# Nanobody substitutions against a Chitinophagaceae HPt domain

The target is a histidine-containing phosphotransfer (HPt) domain-containing protein from Chitinophagaceae.

Target sequence: MAGTNNYDLSLLEQLDDKSALLDVLDLFLKDTPEQVRQLALSTRAGEWESVSELAHKLKGSLSMLQAKSLVNQLASIEKTAKSAEDKTPIAGWVVEVEATFEVFRAELTKEVNMIRKEIG

Starting nanobody, numbered sequentially along the chain: QVQLQESGGGLVQPGGSLRLSCIASGRPDDIPLIGWFRQVPGKERTFVSGIMWNRGNTYYVNSVKGRFTISRDRAKNTVYLQMNSLKPEDTAVYYCAALGSGEAGLYWGQGTQVTVSS

This is the structural model for those sequences.
């Protein structure tokens, strides 16, 4: 499938099995919305260790899909939550991540449905 | 941040077995998919097997299904590839790889040679 500005499946396509690709993408789409929700909740609660851990996990998952915009924002969140004295930018960045993730999620879901139709 | 160190390669006769190990230092919980690729001289690296670190789901290229088994020991931060019923066609350098880590979303170990020859 053609990549978009929000993701690129070329890394996962190295599995050379569309059924395996779908399985990985389905698990990703199942797990990541809750992680984003927990990132937002932890940010509001000022739980900065949890914010750093969740941002790191999401960054890894999104890197598989080469979702560079989300990966870069999550890297900033992780670094700031871990080591900066001023945590105030994190809340705004997390709002941006939430919005961008929902667009990404919708686009990836459409891609998964197209791939599923191809294999029948 | 993630470092991968492979071991367990060697010379073995057809039909033999080897077990490859890959120790992932750093934070392996944050690596969504870790696994093995192999490279024959003059060819590109190709996927062999992978495991989703947190979920444990496994994936195999068709040519190794039923012969190779991937597993992980989360306490030791280690991924294993048990290779049974080895064939001369399995001869390659085997690389551990972390997908979702490193530059461009992929990080490689140094490789371990597997040679299957009579």
């Amino acid at each position: 499938m053609a990549g978009t500005n929000n993701y690129d499946l070329s890394l996962l396509e190295q599995l050379d099995d569309k059924s395996a690709l779908l399985d990985v993408l389905d698990l990703f789409l199942k797990d990541t919305p809750e992680q984003v929700r927990q990132l937002a909740l932890s940010t509001r609660a000022g739980e900065w260790e949890s914010v750093s851990e969740l941002a790191h996990k999401l960054k890894g998952s999104l890197s598989m899909l080469q979702a560079k915009s989300l990966v870069n924002q999550l890297a900033s969140i992780e670094k700031t939550a871990k080591s900066a004295e001023d945590k105030t930018p994190i809340a705004g960045w997390v709002v941006e991540v939430e919005a961008t993730f929902e667009v990404f999620r919708a686009e990836l879901t459409k891609e998964v449905n197209m791939i599923r139709k191809e294999i029948g | 941040q993630v470092q991968l160190q492979e071991s367990g390669g060697g010379l073995v006769q057809p039909g033999g077995s080897l077990r490859l190990s890959c120790i992932a230092s750093g934070r392996p919980d944050d690596i969504p998919l870790i696994g093995w690729f192999r490279q024959v001289p003059g060819k590109e690296r190709t996927f062999v097997s992978g495991i989703m670190w947190n979920r444990g789901n496994t994936y195999y290229v068709n040519s190794v299904k039923g012969r190779f088994t991937i597993s992980r020991d989360r306490a030791k931060n280690t991924v294993y590839l048990q290779m049974n019923s080895l064939k001369p066609e399995d001869t390659a350098v085997y690389y551990c790889a972390a997908l979702g880590s490193g530059e461009a979303g992929l990080y490689w170990g140094q490789g371990t040679q597997v040679t299957v020859s009579s």

All structures and binding outcomes described here are computational predictions, and none has been measured.

## G100V and S101F

With G100V and S101F in CDR3, the nanobody is predicted to bind more tightly. Ser101 has no stable contact, whereas Phe101 packs against target Ser61 and Met64, plausibly burying nonpolar surface. Val100, like the glycine before it, only grazes the target.

The pose also shifts. Binder Leu33, Met52 and Tyr59 gain contacts with target Val24, Asp23 and Asp17, respectively, while binder Arg27 loses its salt bridges to Glu53 and Glu78 and its packing on His56. Neither substitution can be credited alone, and both are carried forward.

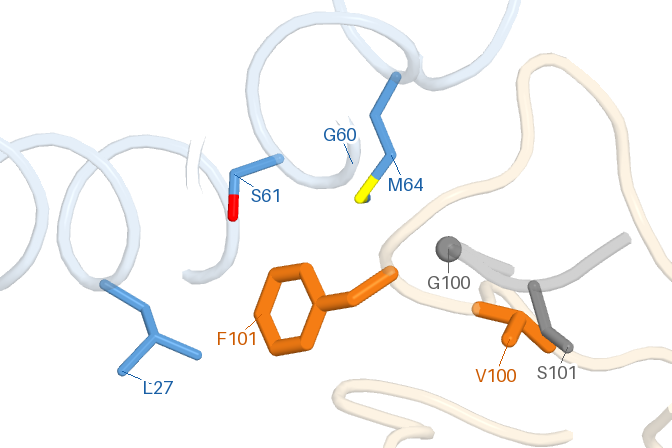
G100V and S101F near target Leu27, Gly60, Ser61 and Met64, with the old binder overlaid on the new pose (old side chains gray, new orange, target blue). Here and below, any dashes link polar atoms that lie close in one sampled model; a bond that most other predictions lack is treated as absent in the text.

## Y59H and A104V

Combining Y59H in CDR2 with A104V in CDR3 weakens predicted binding. Tyr59 lies against target Asp17, Ser19, Ala20 and Asp23 and hydrogen-bonds to Asp23. The smaller histidine loses Asp17 but adds a hydrogen bond to Ser19. Val104 packs on target Gln66, which alanine only brushes. These contacts do not clearly explain the loss, and the pair is dropped.

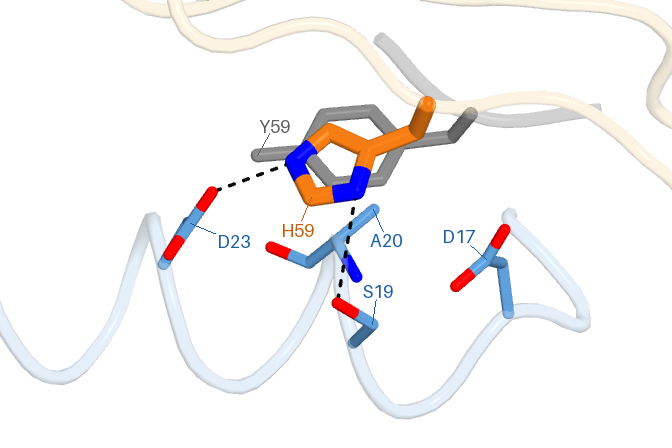
Y59H beside target Asp17, Ser19, Ala20 and Asp23.

## P32V

The CDR1 substitution P32V is predicted to tighten binding. Pro32 makes only glancing contact with target Leu27 and Met64, while valine packs on Val24. Binder Met52 gains contact with Leu27, although Leu33 loses Val24 and Phe101 loses Met64. A small branched side chain probably suits this hydrophobic helical surface, and P32V joins the best design so far.

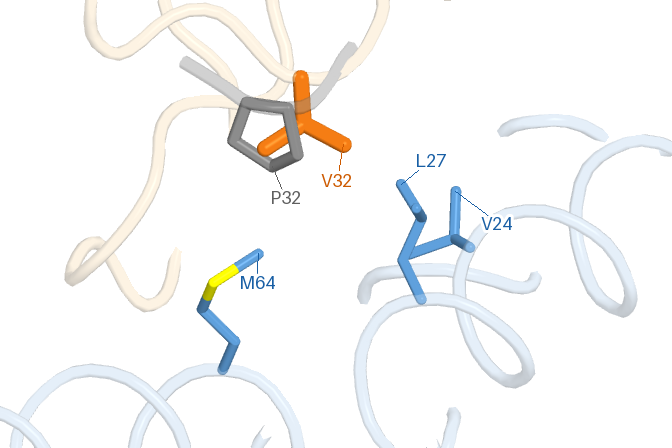
P32V among target Val24, Leu27 and Met64.

## G102F and A104V

The variant carrying G102F and A104V, both in CDR3, is predicted to bind more weakly. Each original residue lies at the fringe of the interface. Phe102 now packs on target Lys57 and Gly60, and Val104 on Ser63, but binder Met52 loses Leu27. Contact with this more polar edge may be worth less than the hydrophobic packing lost. Neither substitution is kept.

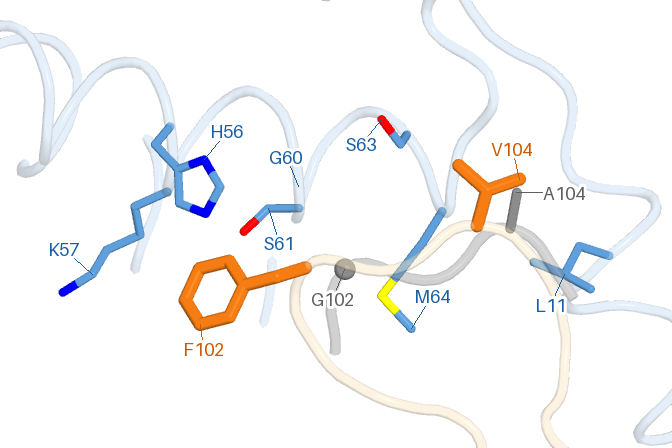
G102F and A104V near target Leu11, Lys57, Gly60, Ser63 and Met64.

## G102F

On its own, G102F also lowers predicted affinity and is discarded. Glycine skims target Gly60 and Met64, whereas the phenyl ring rests on Lys57. In this placement, the ring may gain too little to offset the loss of glycine's backbone freedom.

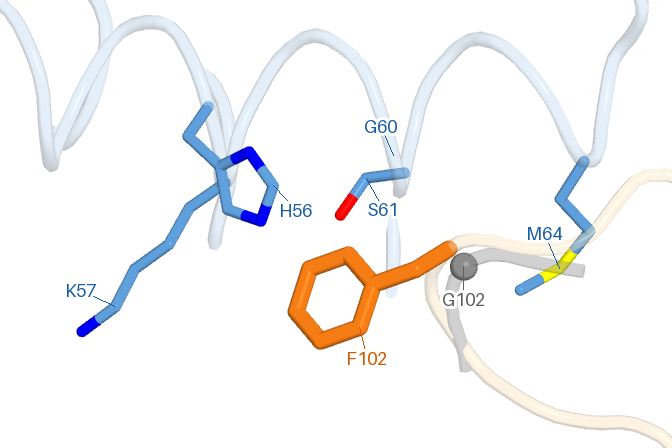
G102F near target His56, Lys57, Gly60, Ser61 and Met64.

## A104V

A104V alone leaves predicted binding essentially unchanged. Valine turns a faint contact with target Ser63 into packing, but a small polar partner probably offers little hydrophobic reward. This points to G102F as the main liability in their pairing. Ala104 stays.

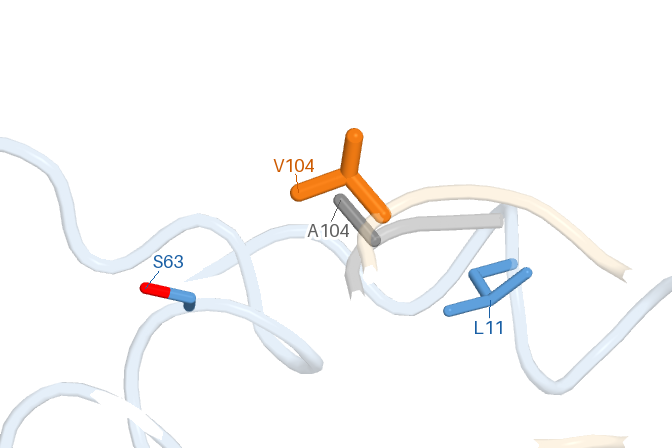
A104V beside target Leu11 and Ser63.

## L33I

With L33I in CDR1, the nanobody is predicted to bind about as tightly as the best design so far. Isoleucine keeps leucine's contact with target Leu15 and adds Val24, while binder Met52 loses Val24. The similar aliphatic side chain seems merely to redistribute the packing, and Leu33 is retained.

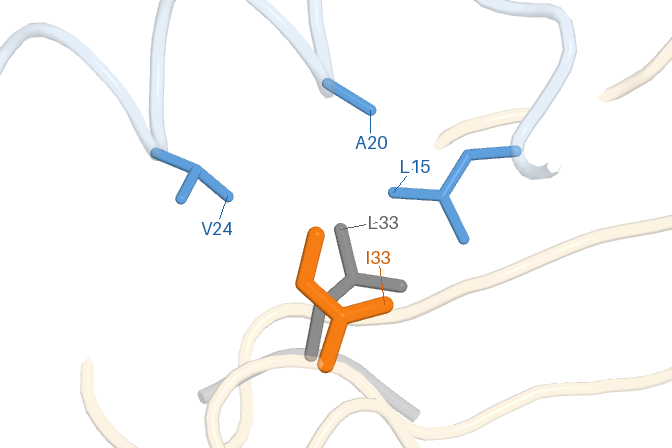
L33I near target Leu15, Ala20 and Val24.

## Y59D

Y59D is predicted to bind far more weakly and is not adopted. The variant cannot be placed reliably on the target, so its contacts are unknown. Aspartate removes the ring that covers target Asp17, Ser19, Ala20 and Asp23, and its negative charge would probably be repelled by the two aspartates.

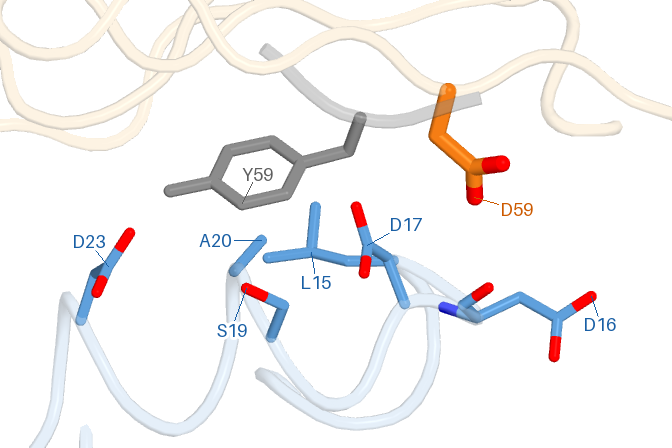
Y59D with target Leu15, Asp16, Asp17, Ser19, Ala20 and Asp23.

## Y59N

Predicted binding also falls sharply with Y59N, so Tyr59 stays. Again, no dependable binding mode emerges. Because asparagine is neutral, charge repulsion cannot explain both results. A short polar side chain probably cannot replace the ring's packing along the target helix.

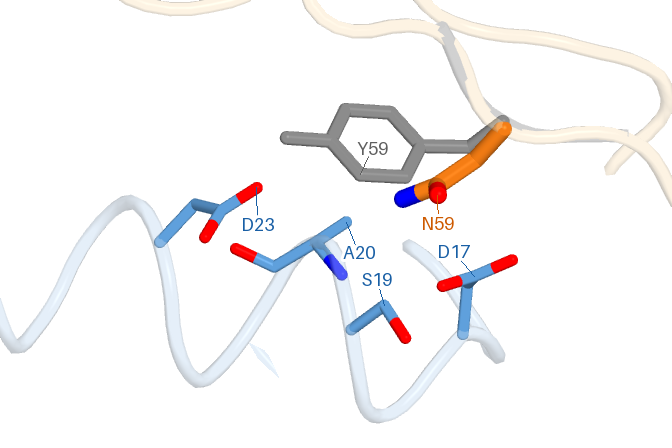
Y59N overlaid on the earlier design's pose, near target Asp17, Ser19, Ala20 and Asp23.

## Y59W

The Y59W variant is likewise predicted to bind much more weakly and is set aside. Its placement is uncertain, but aromaticity alone appears insufficient. Tryptophan may be too wide for the site, or unable to reproduce tyrosine's hydrogen bond to target Asp23.

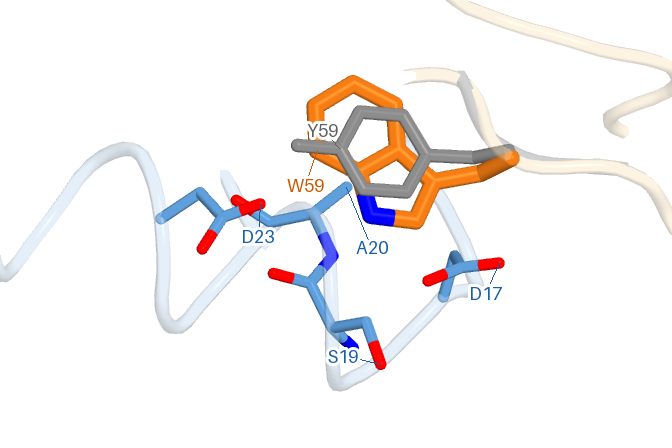
Y59W overlaid on the earlier design's pose, near target Asp17, Ser19, Ala20 and Asp23.

## M52S

M52S in CDR2 causes a large drop in predicted affinity. Methionine stretches across target Asp23, Val24 and Leu27, whereas serine makes no lasting contact. A short polar residue probably leaves this largely hydrophobic patch uncovered. Met52 is kept.

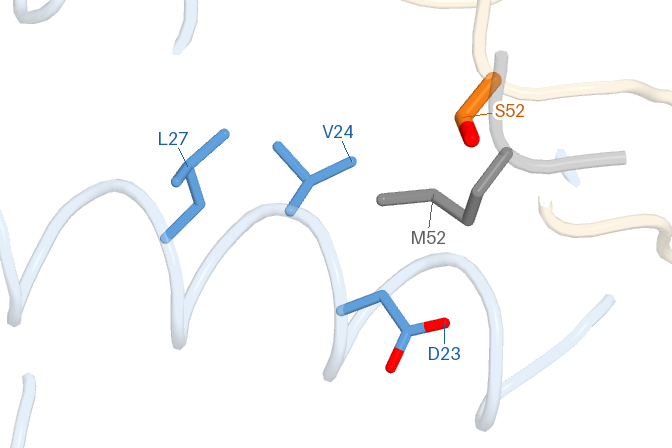
M52S facing target Asp23, Val24 and Leu27.

## V32R

The nanobody with V32R is predicted to bind more weakly. Arginine gives up valine's packing on target Val24, instead lying against Leu27 and forming a salt bridge with Asp31. That ion pair may not repay the lost packing and the cost of immobilizing a long, charged side chain. Val32 remains.

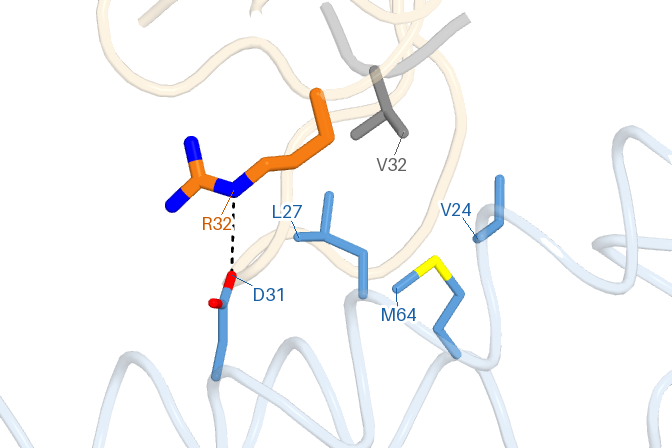
V32R near target Val24, Leu27, Asp31 and Met64.

## G105A

G105A in CDR3 improves predicted binding and is carried forward. Both glycine and alanine only graze target Leu11, so the contacts do not explain the gain. Alanine may restrict the loop to conformations suited to binding.

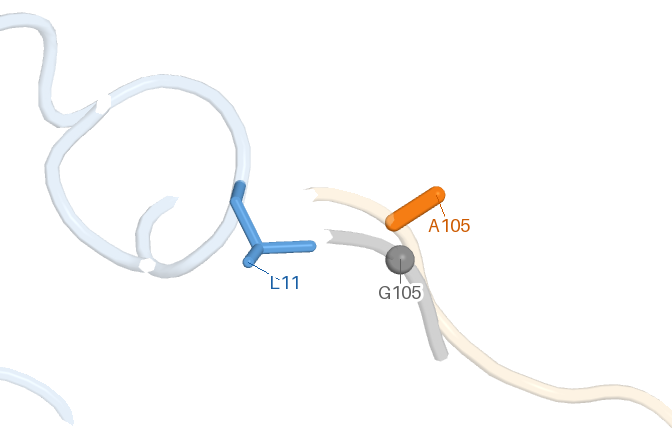
G105A beside target Leu11.

## Y59H and G102F

Together, Y59H and G102F make little difference to predicted binding. His59 hydrogen-bonds to target Asp17, Ser19, Asp23 and the Ala20 backbone. Phe102 packs on target His56, Lys59 and Gly60 rather than Lys57, and forms a backbone hydrogen bond with Gly60. Binder Val32 gains packing on Val24 and Met64, and Phe37 on Leu15, while Met52 loses Leu27.

The cost of Phe102 therefore seems to depend on its placement and the surrounding sequence. The added contacts bring no net benefit, and the pair is not kept.

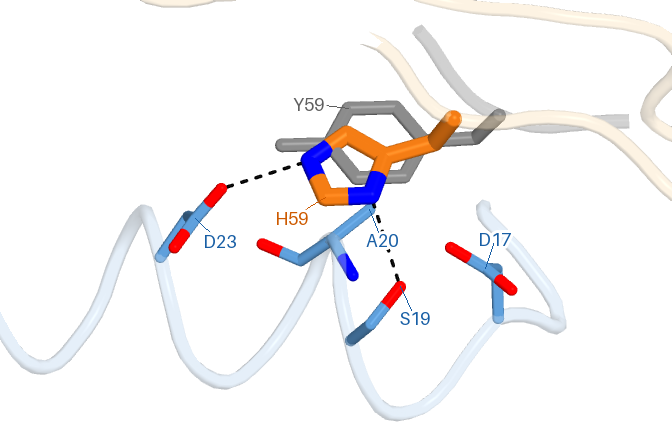
Y59H among target Asp17, Ser19, Ala20 and Asp23.

## Y59H

Y59H alone is predicted to bind about as well as the best design so far, which keeps Tyr59. Histidine loses target Asp17 but still packs on Ser19, Ala20 and Asp23, hydrogen-bonding to Ser19 and Asp23. Unlike the other replacements tried here, it offers a single ring that can donate a hydrogen bond, which may explain why it is tolerated.

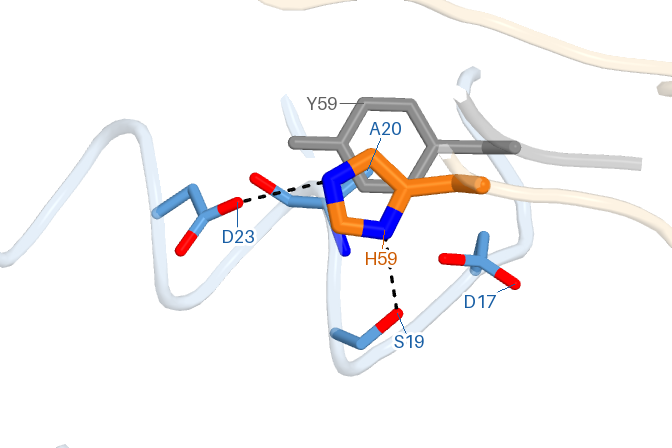
Y59H near target Asp17, Ser19, Ala20 and Asp23.

## L33F and G102Y

Pairing L33F with G102Y weakens predicted binding greatly, and both are discarded. Phe33 preserves the contact with target Leu15, and Tyr102 settles on Lys57, as Phe102 does when introduced alone. Binder Ala104 gains Ser63, but framework Phe37 loses Gln14 and Leu106 loses Leu11. The added bulk may pry the nanobody from that helix, although the two effects cannot be separated.

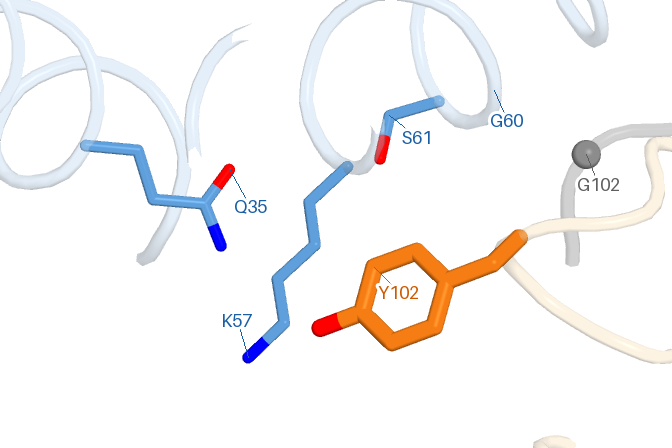
G102Y near target Gln35, Lys57, Gly60 and Ser61.

## L106I

With L106I in CDR3, predicted binding is weaker, so Leu106 stays. Both isomers pack on target Leu11 and Gln14, leaving the difference unexplained by contacts. Isoleucine's branching next to the backbone may fit less well.

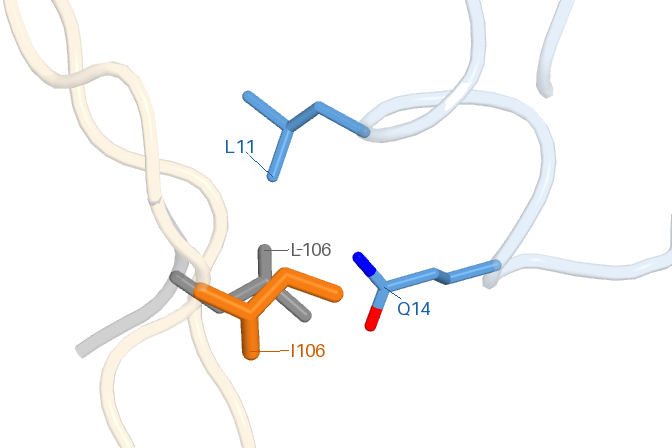
L106I beside target Leu11 and Gln14.

## Final design

The best design overall carries P32V, G100V, S101F and G105A. It is predicted to bind far more tightly than the starting nanobody, with a confidently modelled interface.

Final sequence: QVQLQESGGGLVQPGGSLRLSCIASGRPDDIVLIGWFRQVPGKERTFVSGIMWNRGNTYYVNSVKGRFTISRDRAKNTVYLQMNSLKPEDTAVYYCAALVFGEAALYWGQGTQVTVSS

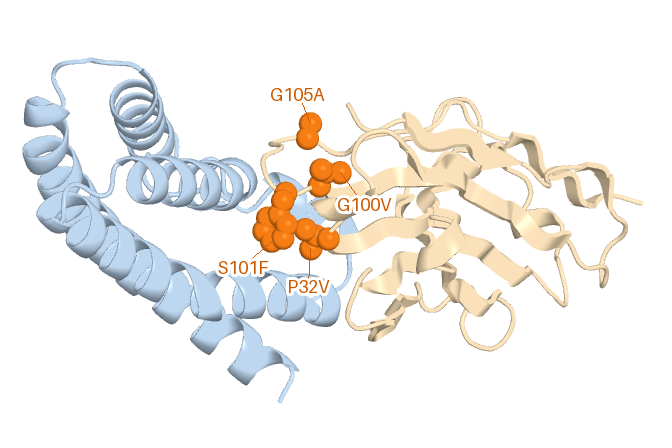
The final complex, with the target pale blue, the binder pale orange and side chains that differ from the start as orange spheres.

## What the target wants from a binder

The predictions favor nonpolar coverage of the helical face formed by target Leu11, Leu12, Leu15, Val24, Leu27 and Met64. Binder Leu99 spans Leu11, Leu12, Val24 and Met64, while Leu33 and framework Phe47 cover Leu15, and Leu106 and framework Phe37 meet Gln14. Binder Asn57 and Tyr59 hydrogen-bond to target Asp23.

On the binder, position 52 favors methionine's long hydrophobic reach, and position 59 a single hydrogen-bonding ring, either tyrosine or histidine. Leucine and isoleucine both suit position 33, but leucine is preferred at 106. Val32, Ala105 and the Val100/Phe101 pair improve predicted binding without being steady contacts in the final model, so they may act by shaping the loops.

The predictions disfavor serine at 52, arginine at 32, and aspartate, asparagine or tryptophan at 59. Variants with an aromatic residue at 102 or valine at 104 are at best neutral, suggesting that preserving the central packing matters more than adding contacts at the rim.